The starting design is a 70-residue, three-helix minibinder set against a flavodoxin-like fold domain-containing protein from Sutterella sp. Every structure here is a prediction, and every outcome is computed from those structures rather than measured.

Target sequence: MLSGRYTVEKHFPVRLRASKNDFNDWNLMPQILFVQSTPPTTNTRDEHGTIARKMARKLKEAVRGRGAHVVDRDIATRPPCLVDAYWKDAARRHAAERTAAQKSRLRESDELVDEVLLSDVIVVTCPEYGYGTPAPLNAWLDNLVRPGCTYTVNERNPDVVYGLLHNKKVVVLMSGEDEKQDKAGEAIRKRFSDLGVRNFELVKMKLAPQDDPDIRQQKWDQTQNRILTVAKGIQSRWGRAA

Starting design: MRRFTEEERERFFFKASRQLYRLFRRAEEDGDEELVERVEGLWTELEKARSSESFRRAFRHAQRLVARAQ

The predicted pose of the binder on its target:
């Protein structure tokens, strides 16, 4: 009789047990993807875009100061290609059965998915003008909808879909008018929820046209404090000391 | 298909390995021998992968297993 004392532990993976002592900065540092959906501008024509970028810069400084690894993706300057029927057919085909043309069509989406999968936190900048999600951001989100990568389907009941991004945090940084509804924020939340994200945080700086400089500064100070709180939360969850 | 840099591959490998190790320990506590074998198999697939294509495939397999177990 083989003894029950010989556990799978002896065979599972000596390298993982040895690498526990090598789990230094790589395993304790969060990777944070910053997705910029607003173009850089040198003037005030796009005030909310400018503020959203400033918010992202503040958060980036705060998380880098706490040891996070930051990766940047600028989708305003270089928007992802639009998803069409051909793309969808390629995405739904088993990877081993794809033609060379189908593989080429999915190359950009594969890169965007890899960036998301490698990240613990995804930070998205988005100005809110009441028109919903900017077109480049919609294109980026569409490119993330990949069967077998960001969601899966139950083979026994194809109407049941499981998101695969449940272990990630999404932070949306917005500046917009002082309005009752946040159409873009809600749309982004829904899109990520469909992919399994449950940890979603919206940081919005609301500006009214009549705000004078002192009120604007007070709102910015409050927004900065909120951003620092977000950075602390990321540190607590992913940045544990050894 | 884009090739991973060595640094990217190392980060993916350590991320997946940590997730699989946690799942392995849980499976051992629960006495789930099938899950233990699946976790070991996926970790071996990750370790043996030579090309970026096979490594990406192994990594995505690991993500699916981790997600389904939780």
């Amino acid at each position: 009789m083989l003894s029950g004392r010989y556990t799978v532990e002896k065979h599972f993976p000596v390298r993982l047990r040895a690498s526990k002592n090598d789990f230094n900065d790589w395993n304790l540092m969060p990777q944070i993807l910053f997705v910029q959906s607003t173009p850089p501008t040198t003037n005030t024509r796009d005030e909310h875009g400018t503020i959203a970028r400033k918010m992202a810069r503040k958060l980036k400084e705060a998380v880098r100061g706490r040891g996070a690894h930051v990766v940047d993706r600028d989708i305003a300057t270089r928007p992802p290609c639009l998803v069409d029927a051909y793309w969808k057919d390629a995405a739904r085909r088993h990877a081993a059965e794809r033609t060379a043309a189908q593989k080429s069509r999915l190359r950009e989406s594969d890169e965007l998915v890899d960036e998301v999968l490698l990240s613990d936190v995804i930070v998205v900048t988005c100005p809110e003008y009441g028109y919903g999600t900017p077109a480049p951001l919609n294109a980026w989100l569409d490119n993330l909808v990949r069967p077998g990568c960001t969601y899966t389907v139950n083979e026994r009941n194809p109407d049941v879909v499981y998101g695969l991004l449940h272990n990630k945090k999404v932070v949306v940084l917005m500046s917009g008018e002082d309005e009752k509804q946040d159409k873009a924020g809600e749309a982004i939340r829904k899109r990520f929820s469909d992919l399994g994200v449950r940890n979603f945080e919206l940081v919005k700086m609301k500006l009214a046209p009549q705000d004078d400089p002192d009120i604007r500064q007070q709102k910015w100070d409050q927004t900065q404090n909120r951003i620092l709180t977000v950075a602390k939360g990321i540190q607590s969850r992913w940045g544990r000391a050894a | 298909m884009r090739r991973f840099t060595e640094e990217e591959r190392e980060r993916f490998f350590f991320k997946a390995s940590r997730q699989l190790y946690r799942l392995f320990r849980r499976a051992e506590e629960d006495g789930d021998e099938e899950l233990v074998e699946r976790v070991e198999g996926l970790w071996t697939e990750l370790e043996k992968a030579r090309s970026s294509e096979s490594f990406r495939r192994a990594f995505r397999h690991a993500q699916r297993l981790v997600a389904r177990a939780q």

The binder's Phe12, Lys15 and Phe59 rest on the target's Leu117 and Leu118, while its Arg56 and Arg60 pair with the acidic patch of Asp110 and Asp114 on the same target helix. On another helix, the target's Phe12 and Pro13 meet the binder's Trp43, and its Leu16 and Lys20 meet Tyr21. Each round edits the best binder so far, called the parent.

Round 1 tries F12E/F24L, which is predicted to bind more weakly. The variant cannot be placed reliably. The binder's Phe12 lay against the target's Asp114 and Leu118, whereas Phe24 had no consistent partner. Glutamate would plausibly cover the leucine poorly and repel the aspartate.

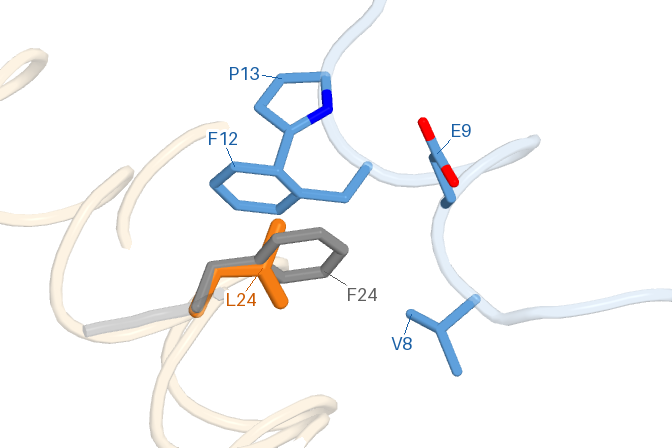
F24L overlaid on the parent's pose near the target's Phe12 and Pro13, with the old side chain gray, the new one orange and target residues blue. Throughout, dashed lines are the polar contacts of just the one model drawn; a bond that most other predictions lack is treated as absent in the text.

Round 2 makes E10F/R11I, and the predicted effect is negative. Its placement is uncertain. Glu10 had no regular contact, but Arg11 hydrogen-bonded to the target's Gln31 and leaned on His69. Isoleucine's side chain cannot make that bond, which may contribute.

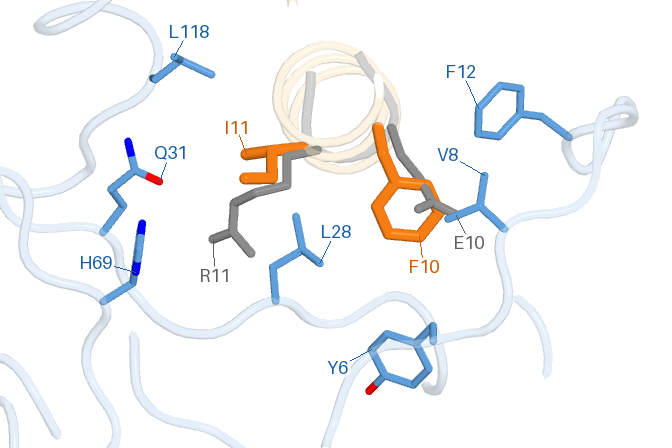
R11I and E10F with the target's Leu28, Gln31 and His69.

In round 3, E40N/R56K is expected to be a weaker binder. No dependable pose emerges. Glu40 had no lasting contact, while Arg56 formed a salt bridge with the target's Asp114. Lysine keeps the charge but may be a poor substitute for arginine's broad hydrogen-bonding tip.

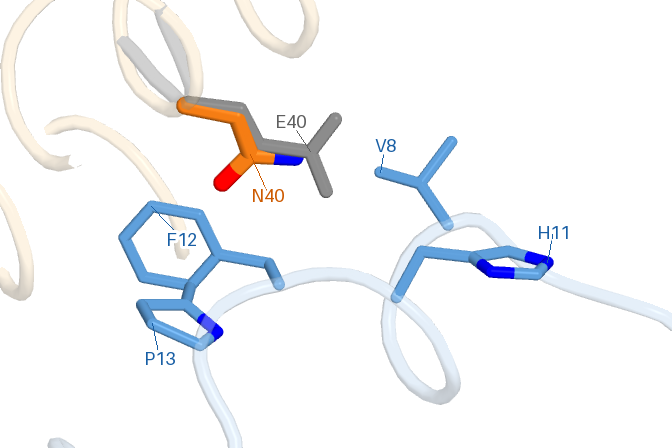
E40N overlaid on the parent's pose near the target's His11, Phe12 and Pro13.

Round 4 brings F12H/V36I, predicted to bind worse. Its position on the target is unresolved. Val36 lay outside the interface, so suspicion falls on histidine, a smaller, more polar ring than phenylalanine to set against the target's Leu118.

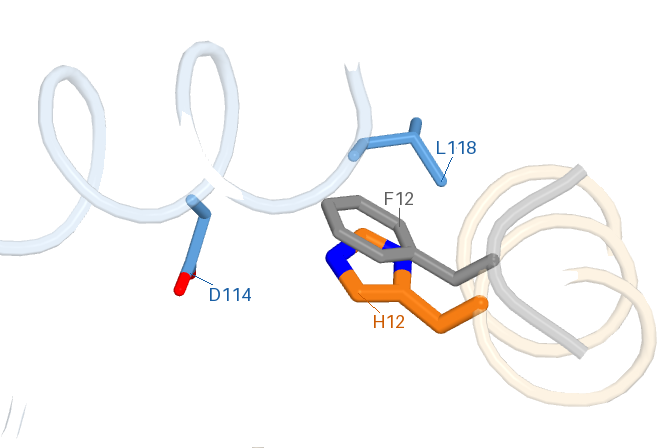
F12H beside the target's Asp114 and Leu118.

For F12W/F13I/S17F in round 5, the predicted effect is negative. The model finds no convincing arrangement. Of the replaced residues, only Phe12 consistently touched the target. Tryptophan may be too bulky there, though the other edits could also disturb helix 1.

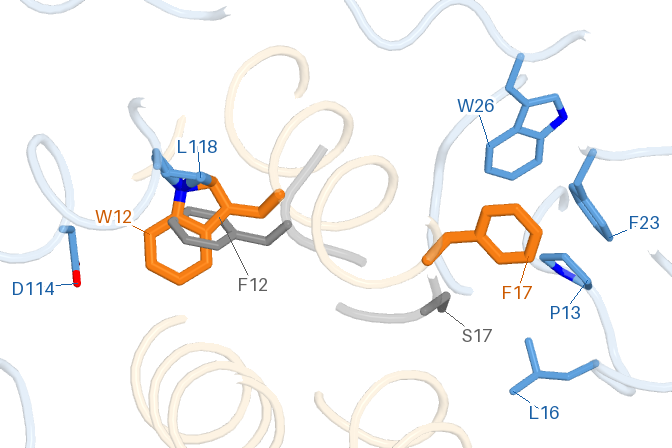
S17F and F12W with the target's Leu16, Phe23, Trp26, Asp114 and Leu118.

Round 6 introduces Y21L/R68L, which is predicted to bind more tightly. Leu21 keeps tyrosine's contact with the target's Leu16 and trades Lys20 for the target's Phe12. Where Arg68 had no regular partner, Leu68 settles against the target's Thr152, Tyr162 and Leu164, although the binder's Arg64 eases off Gly148. Either leucine could help by burying nonpolar surface. This variant becomes the parent.

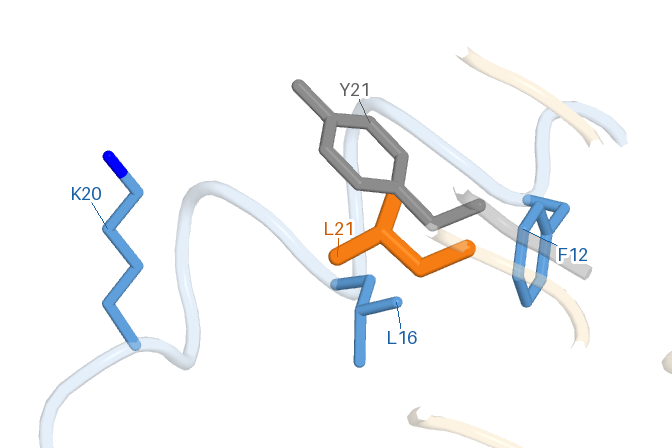
Y21L among the target's Phe12, Leu16 and Lys20.

With M1L/Q70S in round 7, predicted binding is essentially unchanged. Either residue at position 1 merely grazes the target. Gln70 lay against the target's His166 and hydrogen-bonded to Asn167, whereas Ser70 bonds to His166. The chain ends appear tolerant, and the parent stays.

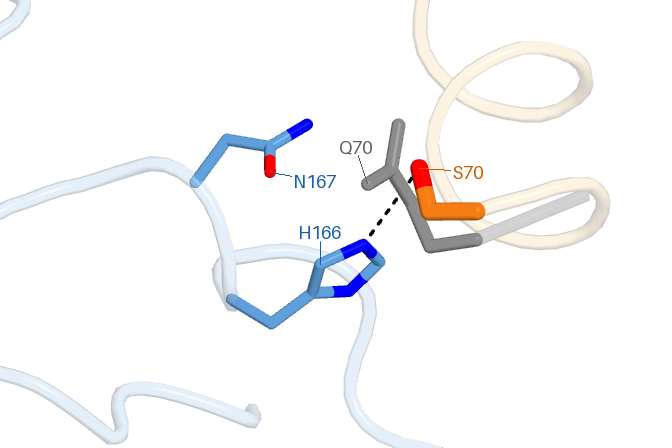
Q70S beside the target's His166 and Asn167.

Round 8 tests F12N/L21M/E40D, expected to be a weaker binder. The pose shifts. Met21 retains leucine's partners and adds the target's Phe23, and Asp40 reaches Pro13. Asn12 still touches the target's Leu118 but loses Asp114. A small amide probably fills that site poorly, though the shift complicates the comparison.

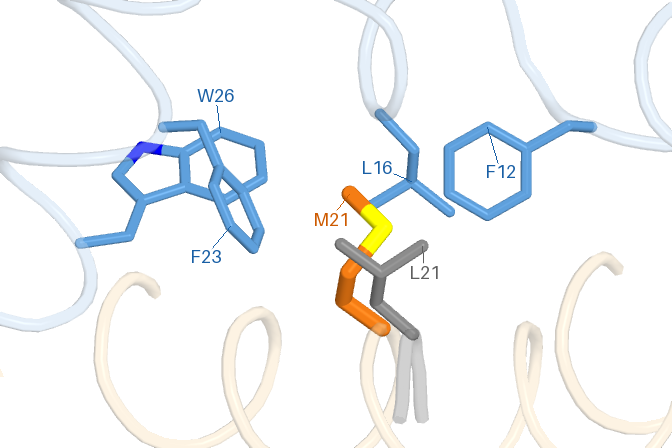
L21M with the target's Phe12, Leu16, Phe23 and Trp26.

Round 9, F12M/E53D/R56L, is predicted to bind far worse. No trustworthy pose is found. In the parent, Glu53 pairs with the target's Lys103 and Arg56 with Asp114. Leucine cannot form a salt bridge, aspartate shortens the reach and methionine removes the ring at position 12, so several losses may add up.

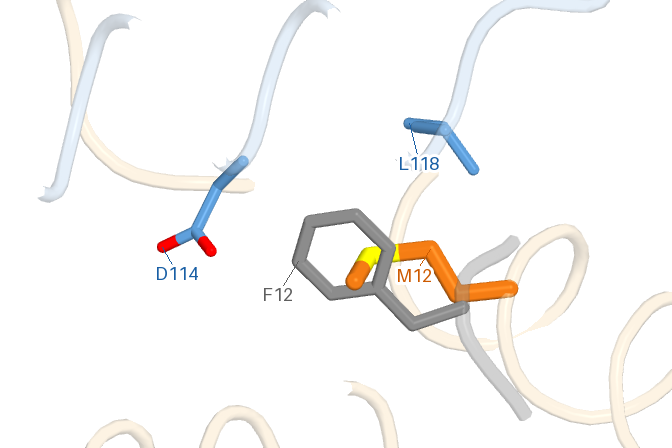
F12M near the target's Asp114 and Leu118.

In round 10, the predicted effect of E6Q/R60E/L68Q is strongly negative. The binding mode is uncertain. Glu6 had no regular partner, but Arg60 bridged the target's Asp110 and Asp114, which glutamate would likely repel. Glutamine also makes position 68 polar where leucine covered the target's Tyr162 and Leu164.

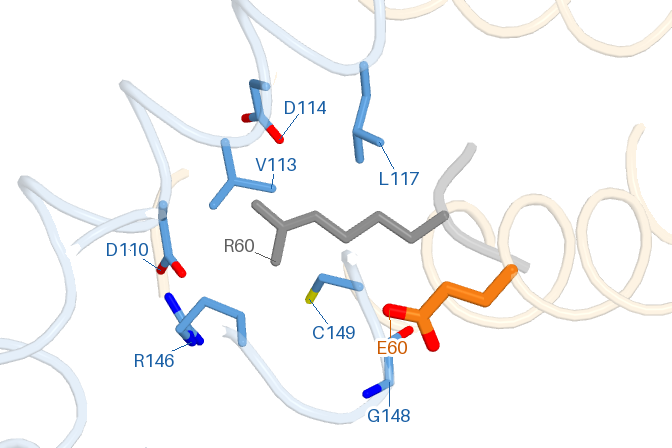
R60E with the target's Asp110, Asp114 and Arg146.

Round 11 makes L21N/F59Q, predicted to bind much more weakly. It cannot be positioned with confidence. Leu21 covered the target's Phe12 and Leu16, and Phe59 covered Leu117. Polar amides probably suit these oily patches badly, though their separate costs are unknown.

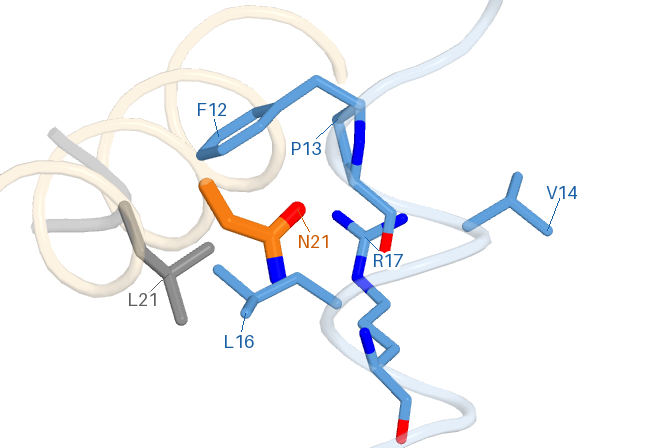
L21N overlaid on the parent's pose near the target's Phe12, Pro13 and Leu16.

E6A/R11Q/E40A, in round 12, is predicted to bind worse. Ala6 stays clear of the target and Ala40 picks up its His11, but Gln11 loses arginine's contacts with His69 and Leu118. The binder shifts, gaining contact with the target's Pro13 and Trp26 while its own Phe4 and Phe12 leave Asp114. As in round 2, arginine's reach may be missed.

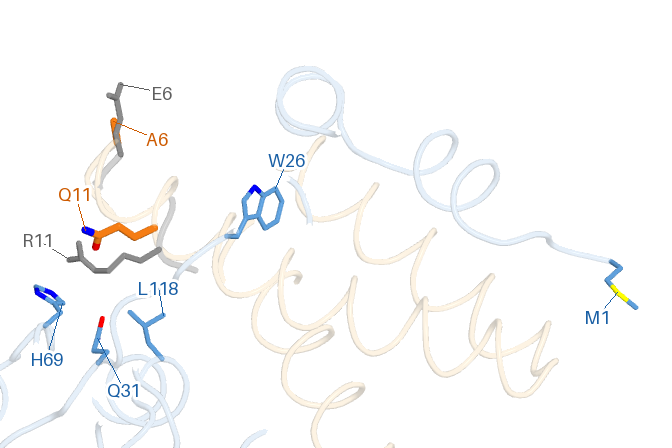
R11Q and E6A with the target's Gln31, His69 and Leu118.

Round 13 tries R25W/W43N, with little predicted effect. Arg25 only brushed the target's Lys20, and Trp25 finds no consistent partner. Asn43 keeps tryptophan's contact with the target's Phe12 but loses Arg15. A large ring at position 43 seems dispensable here, and the parent is retained.

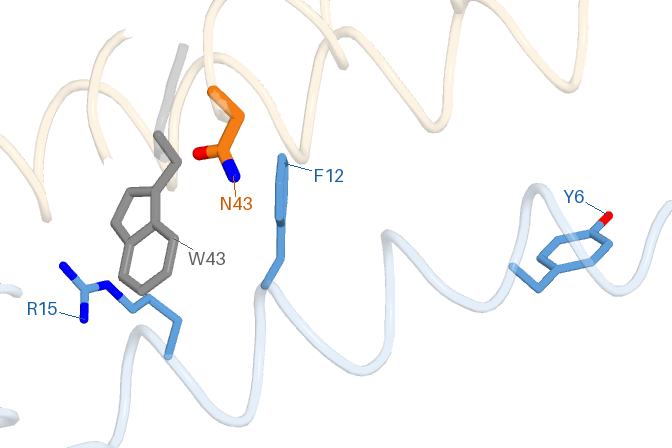
W43N near the target's Tyr6, Phe12 and Arg15.

Round 14 introduces F14R/R18K/Q63M, which is expected to be a much stronger binder. Gln63 scarcely reached the target's Leu117, whereas Met63 lies against it, a good match for a flexible nonpolar chain. Arg14 and Lys18 only skim the target's Trp26, giving up Phe14's packing there and Arg18's hydrogen bonds to the backbone of Trp26 and Asn27. Methionine is a plausible contributor, but the contacts do not explain so large a gain. All three edits carry forward.

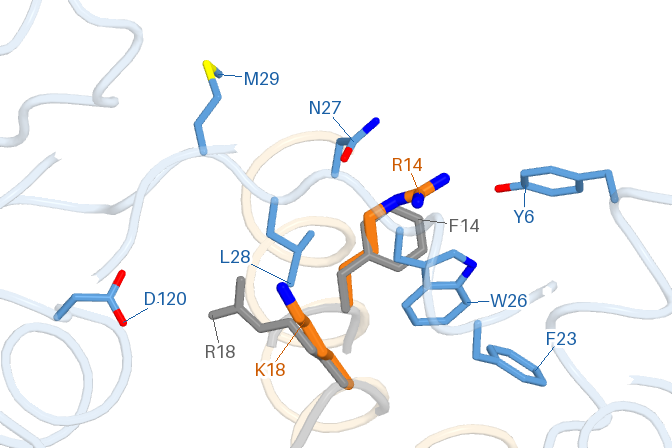
F14R and R18K with the target's Trp26, Asn27 and Leu28.

In round 15, F12Y/R25W is predicted to bind better. Tyr12 preserves phenylalanine's contacts with the target's Asp114 and Leu118, perhaps because it keeps the same six-membered ring. Trp25 lies along the target's Lys20, replacing Arg25's hydrogen bond to that residue's backbone and removing a positive charge near it. The binder's Arg11 also gains a hydrogen bond to His69. The edits share the credit, and this becomes the parent.

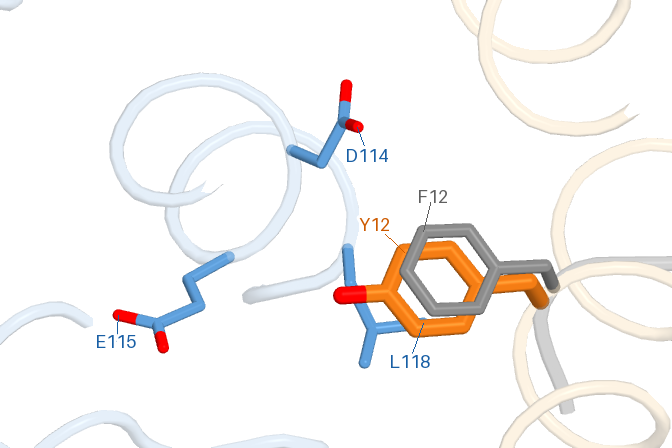
F12Y beside the target's Asp114, Glu115 and Leu118.

Round 16 tests E10R/F24L/R64Y, predicted to bind about as well as the parent. Position 10 remains out of contact, and Leu24 loses phenylalanine's hold on the target's Pro13. Tyr64 keeps arginine's hydrogen bond to the target's Thr152, drops the one to Gly148 and takes over Leu164 from the binder's Leu68. Gains and losses may cancel, and the edits are not kept.

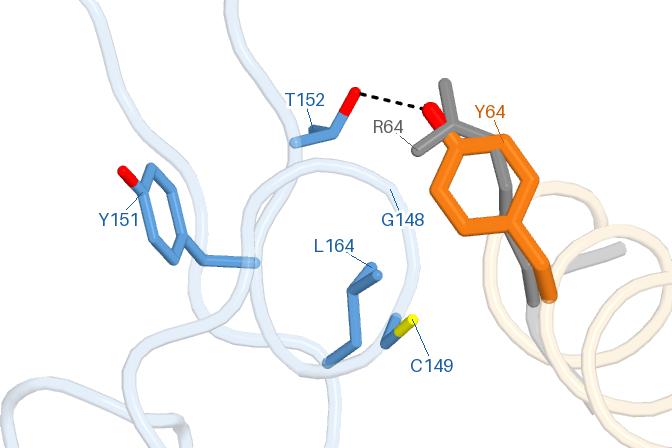
R64Y with the target's Gly148, Thr152 and Leu164.

The best design is that of round 15, carrying F12Y/F14R/R18K/Y21L/R25W/Q63M/R68L. It has a confidently modelled interface and is predicted to bind far more tightly than the start.

Final design: MRRFTEEERERYFRKASKQLLRLFWRAEEDGDEELVERVEGLWTELEKARSSESFRRAFRHAMRLVALAQ

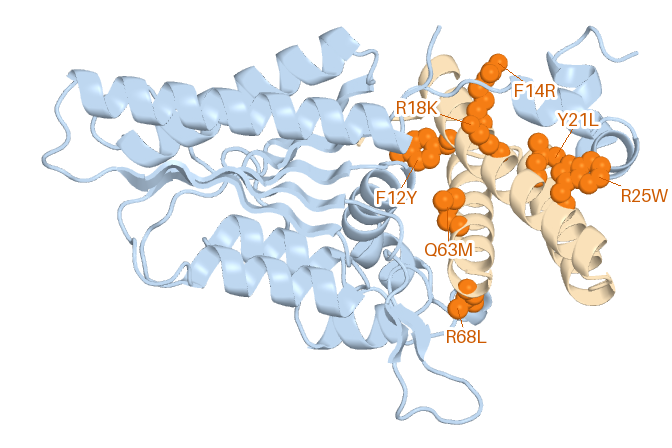
The final complex, with the target pale blue, the binder pale orange and side chains that differ from the start as orange spheres.

Since the edits always came in groups, preferences at single positions remain inferences. The predictions favor nonpolar cover for the target's Leu117 and Leu118, supplied by phenylalanine or tyrosine at binder position 12, phenylalanine at 59 and methionine at 63. They favor arginines at 56 and 60 facing the target's Asp110 and Asp114, and another at 11 reaching His69. At the edges, they favor leucine at 21 against the target's Leu16, leucine at 68 against Leu164 and, tentatively, tryptophan at 25 along Lys20. The binder's termini and positions 43 and 64 appear more forgiving. The changes to avoid are negative charge facing the aspartates, loss of those arginines, polar amides on the nonpolar patches, and side chains at position 12 that depart from phenylalanine's shape.